Minibinder variants against Phaeosphaeria nodorum Mediator subunit 31

A glutamate sits on a helix beside a run of aromatic side chains in the site studied here. The target was subunit 31 of the Mediator of RNA polymerase II transcription from Phaeosphaeria nodorum, and the binder was a helical miniprotein of 63 residues. All structures and outcomes below were predicted by a model, not measured.

Target sequence: MASPPAQERPDVPLHGGFTRFELELEFVQCLANPVYLNYLATQKYFDKPEFVAYLDYLQYFAEPKYIKFLHHPGPTLRALELLQQERFRQDIITPGLANKLQIEGQRNAVPSQKD

Starting binder: PSRSEILELLSKFSPREKIILGAIAAQVLYNADNGGVDLTDEQRLQARVIKEAAEEVLEALFN

Here is the predicted structure of the unmutated complex.
Amino acid sequence: MASPPAQERPDVPLHGGFTRFELELEFVQCLANPVYLNYLATQKYFDKPEFVAYLDYLQYFAEPKYIKFLHHPGPTLRALELLQQERFRQDIITPGLANKLQIEGQRNAVPSQKD
Amino acid sequence: PSRSEILELLSKFSPREKIILGAIAAQVLYNADNGGVDLTDEQRLQARVIKEAAEEVLEALFN
């Protein structure tokens, strides 16, 4: 369920004065790292319907008023978009795919061969 | 350091820092398991404990 984010819905700080928004901002940026996605898959987070719903909810970072907080909005939002696809969530558990996505993140078109 | 000593150190980090450290720990363990830099037993324990602490924070966000 995609709800408006924390600015209209202030949460009680989870820990030591950090708001839910601040923690979500840090977490959503971790999703740009394919190795982190592989880790989440190995821990079976994508098998939890509440976590999948949470990933849909985090798409609020695509809105103009929230995208400005992202250090790397392109890779981050693309990762969120891909994570909405069950096939991608199922495939990212494969270490080869995580390695391939890391290499492609550098915009390197060289195939998986080496000198 | 023992597990309890690592947890004592981690208690001084904010939830935001734990999320960041958890992602770093996941990357470090992945690299070591896939032909990267070797880790000592202490480094592996520290990384695993950090990931567990980060999971507590993450699970609070989606419950």
């Amino acid at each position: 369920m995609a709800s408006p984010p924390a600015q209209e819905r202030p949460d009680v700080p989870l820990h030591g004065g950090f708001t839910r928004f601040e923690l979500e901002l840090e977490f959503v940026q971790c999703l740009a790292n394919p190795v982190y996605l592989n880790y989440l898959a190995t821990q079976k987070y994508f098998d939890k319907p509440e976590f999948v719903a949470y990933l849909d909810y985090l798409q609020y970072f695509a809105e103009p008023k929230y995208i400005k907080f992202l250090h790397h909005p392109g890779p981050t939002l693309r990762a969120l978009e891909l994570l909405q696809q069950e096939r991608f969530r199922q495939d990212i558990i494969t270490p080869g795919l995580a390695n391939k996505l890391q290499i492609e993140g550098q915009r390197n078109a060289v195939p998986s061969q080496k000198d | 350091p023992s597990r309890s000593e690592i947890l004592e150190l981690l208690s001084k980090f904010s939830p935001r820092e734990k999320i960041i450290l958890g992602a770093i720990a996941a990357q470090v363990l992945y690299n070591a398991d896939n032909g990267g830099v070797d880790l000592t037993d202490e480094q592996r324990l520290q990384a695993r404990v950090i990931k567990e602490a980060a999971e507590e924070v993450l699970e609070a966000l989606f419950n």

Each round made replacements in the reference, the best binder so far.

Round 1 combined Y30F in helix 2 with E55N in helix 3. Y30 had lain against target V35 and N38, hydrogen bonding to N99 and the P95 backbone. E55 had touched target Y45 and hydrogen bonded to Y39. For the binder carrying both, predicted association was slightly favored over the start, and it became the reference. F30 traded its hydrogen bonds for contact with target A98, while N55 added a hydrogen bond to target Y45. The tyrosine hydroxyl seemed dispensable, though neither replacement was tested alone.

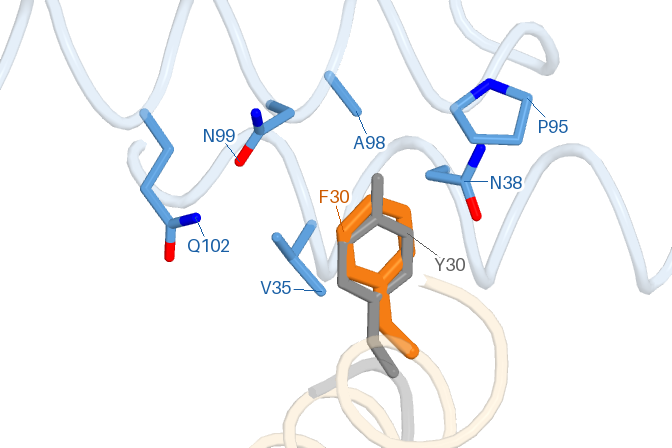
Y30F beside target V35, N38, P95, A98 and N99, with the old side chain gray, the new one orange and target residues blue. Only one of the repeated predictions is pictured each time, with dashes for its possible hydrogen bonds; the text follows the consensus of the predictions, so the two can differ.

Round 2 tried R16L and A26W in helix 2. R16 had touched target F18 and formed a salt bridge with E26, while A26 had rested on target Y39. Set against the reference, the variant was predicted to be a far weaker binder. No reliable complex emerged. Tryptophan may have been too large for the alanine's space, but its effect could not be separated from the loss of arginine.

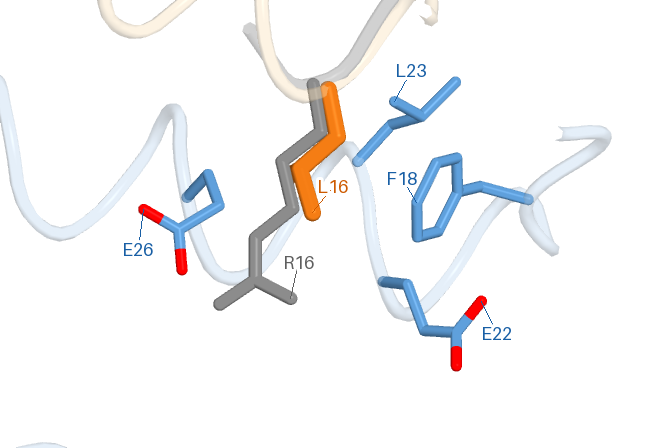
R16L with target F18, E22, L23 and E26.

Round 3 made the single replacement A23V, where helix 2 met target Y36. It made predicted binding far weaker, and the binder could not be placed with confidence. Probably the helix lay too close to the target here to admit a branched side chain.

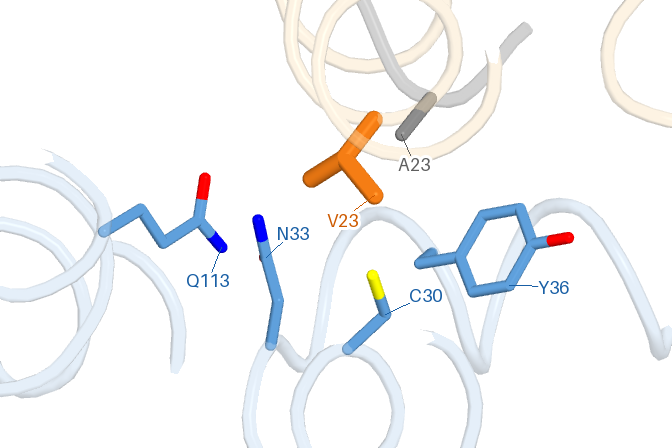
A23V with target C30, N33 and Y36.

Round 4 combined A26I, N55M and L61N. A26 had touched target Y39, and N55 had hydrogen bonded to target Y39 and Y45. L61, late in helix 3, had contacted target L23 and Y54, with a backbone hydrogen bond to target R20. For this binder, modelled association was strongly disfavored relative to the reference. Its placement was uncertain, leaving crowding, lost hydrogen bonds and lost hydrophobic contact all plausible.

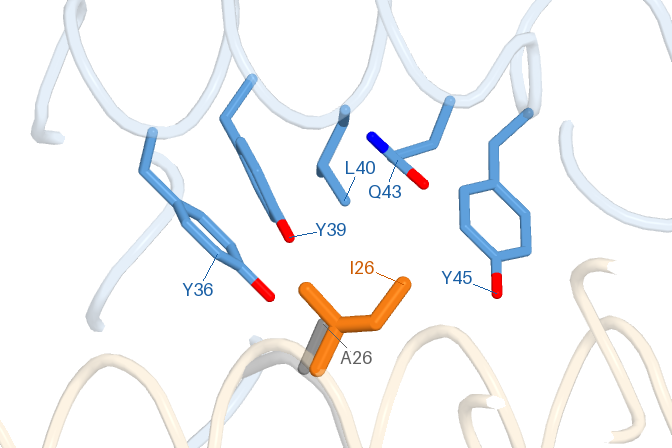
A26I with target Y36, Y39 and Y45, the old binder laid onto the new pose.

Round 5 paired I19W in helix 2 with K51I in helix 3. I19 had touched target L23 and E26, and K51 had touched target Y39. The variant was a far weaker predicted binder than the reference. W19 met target E26 and F27, and I51 stayed on Y39. Some contacts appeared elsewhere, but binder R16, I20 and Q27 lost contacts with target F18, E26 and N33, respectively. This suggested that the bulky ring had shifted helix 2.

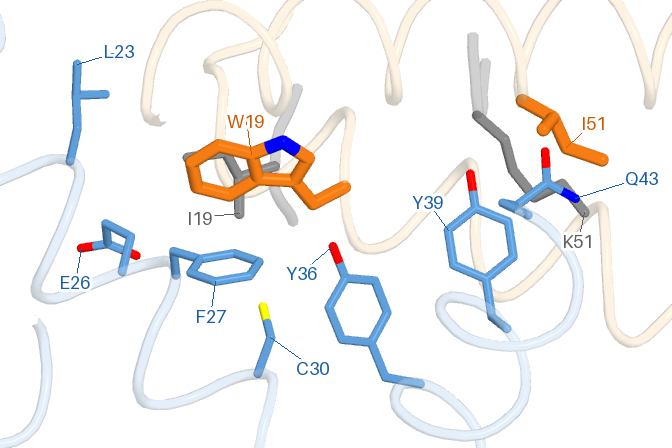
I19W and K51I with target L23, E26, F27 and Y39.

Round 6 tested F62K near the binder's C terminus, where the ring had nestled among target Y45, K48, E50, F51 and Y54. F62K made computed binding far weaker, with no trustworthy bound arrangement. A flexible, charged chain apparently could not stand in for a ring in this largely aromatic pocket.

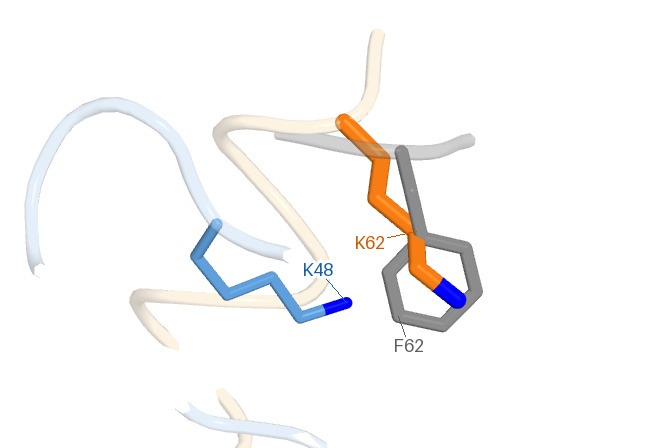
F62K with target K48, the old binder superimposed on the new pose.

Round 7 introduced Q27N, N55S and L58M. Q27 had hydrogen bonded to target N33 and Q102, and N55 to target Y39 and Y45. L58 had sat against target F27, Y45 and F51. With these replacements, predicted association was strongly disfavored. The model settled on no dependable complex. The shorter polar side chains may have fallen short of their partners, or methionine may have fitted the aromatic cluster poorly.

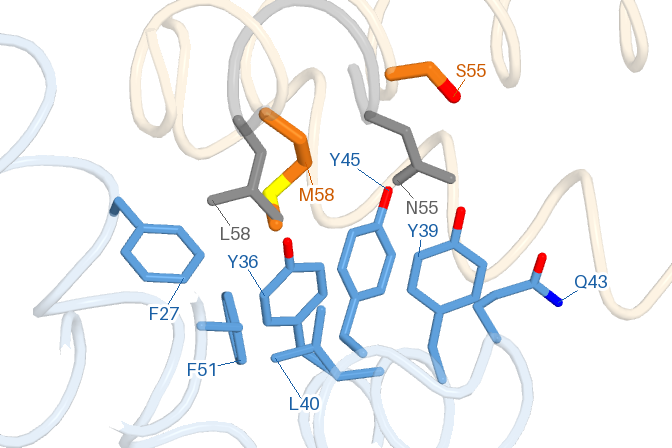
L58M and N55S with target F27, Y39, Y45 and F51.

Round 8 tried I20R in helix 2, where isoleucine had leaned on target E26. Set against the reference, the variant was a stronger predicted binder, and it was carried forward. Binder R20 formed a salt bridge with E26, and binder I19 gained contact with target F27. Giving the carboxylate a positive neighbor in place of a hydrocarbon was the likely benefit.

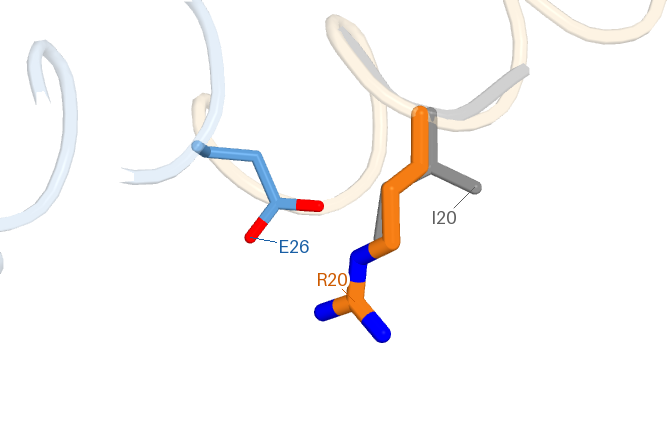
I20R with target E26.

Round 9 combined P15M, R16W and N55I. P15 had touched target F18 and L23, R16 had paired with target E26, and N55 had hydrogen bonded to target Y39 and Y45. Together they made predicted binding far weaker. M15 reached target V12, and W16 turned toward target L14, E22 and L23. The salt bridge from position 16 disappeared, and I55 touched Y45 without hydrogen bonding. The new nonpolar contacts apparently did not repay the polar losses.

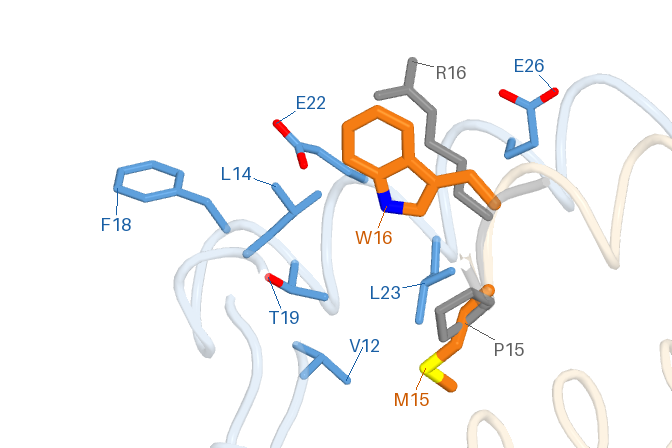
R16W and P15M with target V12, L14, F18, E22, L23 and E26.

Round 10 tried R16M, R20K and N34T. Both arginines had formed salt bridges with target E26, while N34 had only grazed target P95. For this binder, computed association was disfavored relative to the reference. M16 and K20 still touched E26, but neither made a salt bridge, and T34 remained marginal. Leaving the glutamate unpaired was a plausible cause.

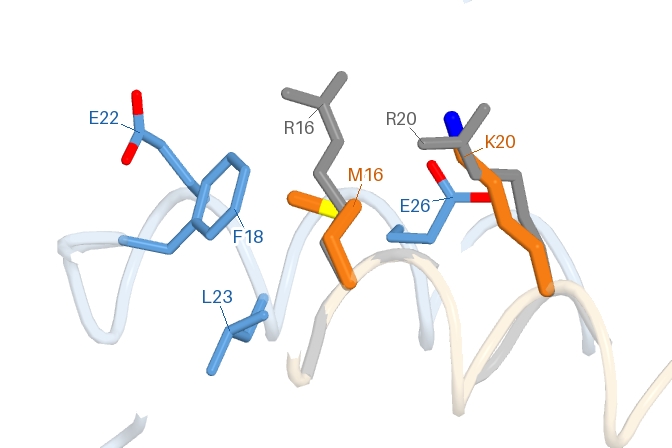
R16M and R20K with target F18, E22, L23 and E26.

Round 11 introduced R16E, D33E and L58F. R16 had contacted target F18 and E26, D33 had lacked a steady partner, and L58 had touched target F27, Y45 and F51. The variant was predicted to be a roughly equivalent binder, and the reference stayed. E16 still touched F18 and E26, binder E33 remained unengaged, and F58 exchanged target F51 for L40. With binder R20 present, the charge at position 16 seemed negotiable, unless another replacement had offset a loss.

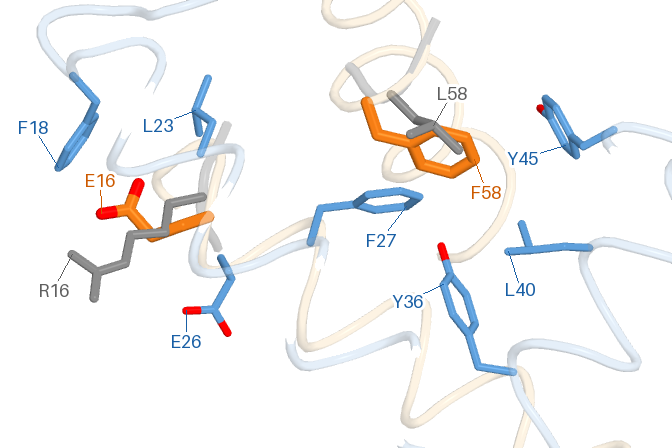
L58F and R16E with target F18, E26, F27, L40 and Y45.

Round 12 combined N34Y, A54H and E59D. N34 had brushed target P95, A54 had made no lasting contact, and E59 had hydrogen bonded to target Y45. The set made predicted binding stronger and became the reference. Y34 settled against P95, H54 hydrogen bonded to target Y36, and D59 kept the bond to Y45. Binder N55 also gained a hydrogen bond to target Q43. Engaging underused positions probably helped, though their shares were unresolved.

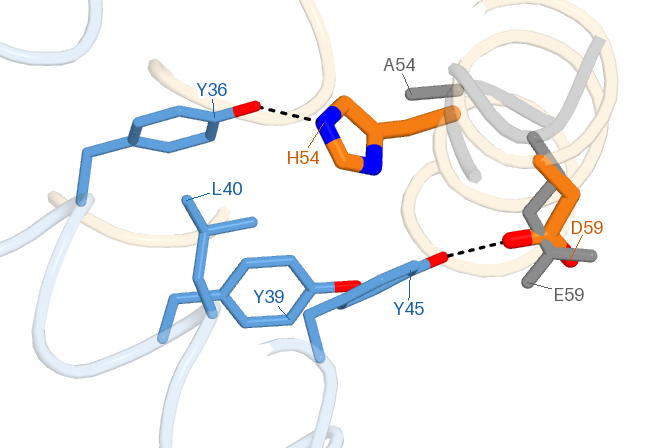
E59D and A54H with target Y36, Y39 and Y45.

Round 13 tried L7R, P15D and K51L. L7, in helix 1, had no steady target contact, P15 had touched target L23, and K51 had lain on target Y39. For the binder carrying these, modelled association was favored over the reference, and all were kept. The replaced positions gained no partners, and binder S14 lost target F18, so the contacts did not explain the improvement.

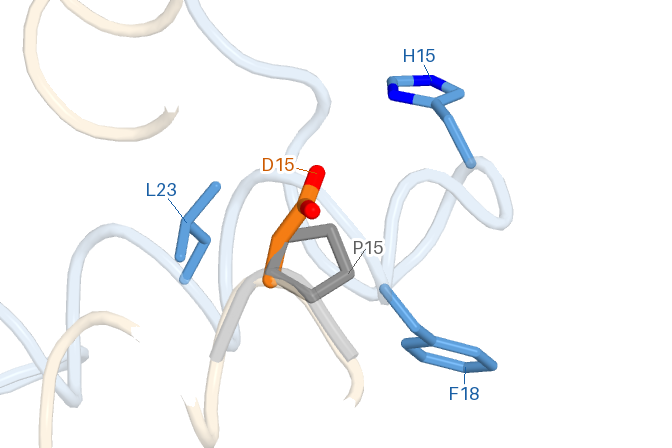
P15D with target H15, F18 and L23.

Round 14 made the reversal L51K, at the leucine resting on target Y39. Set against the reference, this variant was a weaker predicted binder, so leucine stayed. K51 still touched Y39, and binder I19 and N55 even gained contacts. Leucine presumably offered the ring a better nonpolar surface, and it likely accounted for some of the previous round's gain.

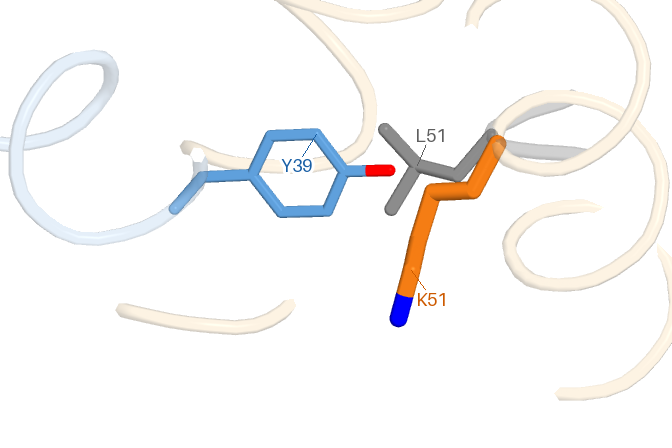
L51K with target Y39.

The best design was the round 13 binder, predicted to bind far better than the start. It carried L7R, P15D, I20R, Y30F, N34Y, K51L, A54H, E55N and E59D.

Final binder: PSRSEIRELLSKFSDREKIRLGAIAAQVLFNADYGGVDLTDEQRLQARVILEAHNEVLDALFN

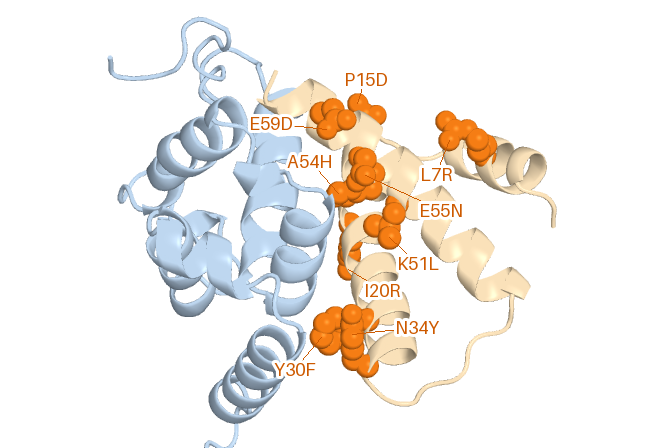
The whole final complex, with the target pale blue, the binder pale orange and side chains that differ from the start as orange spheres.

Overall, the predictions favored an interface carried by binder helices 2 and 3. Single replacements supported arginine at 20 beside target E26, a small alanine at 23 against target Y36, leucine at 51 on target Y39, and phenylalanine at 62 in the aromatic pocket. In the final model binder R20 still touched E26, but R16 supplied the salt bridge.

Grouped replacements gave more tentative support to a small residue at binder position 26, aromatic rings at 30 and 34, hydrophobic side chains at 19, 58 and 61, and hydrogen bonding groups at 27, 54, 55 and 59. The predictions disfavored valine at 23 and lysine at 51 or 62, along with variants that added bulk at 19 or 26, made 55 nonpolar, or left target E26 without a salt bridge.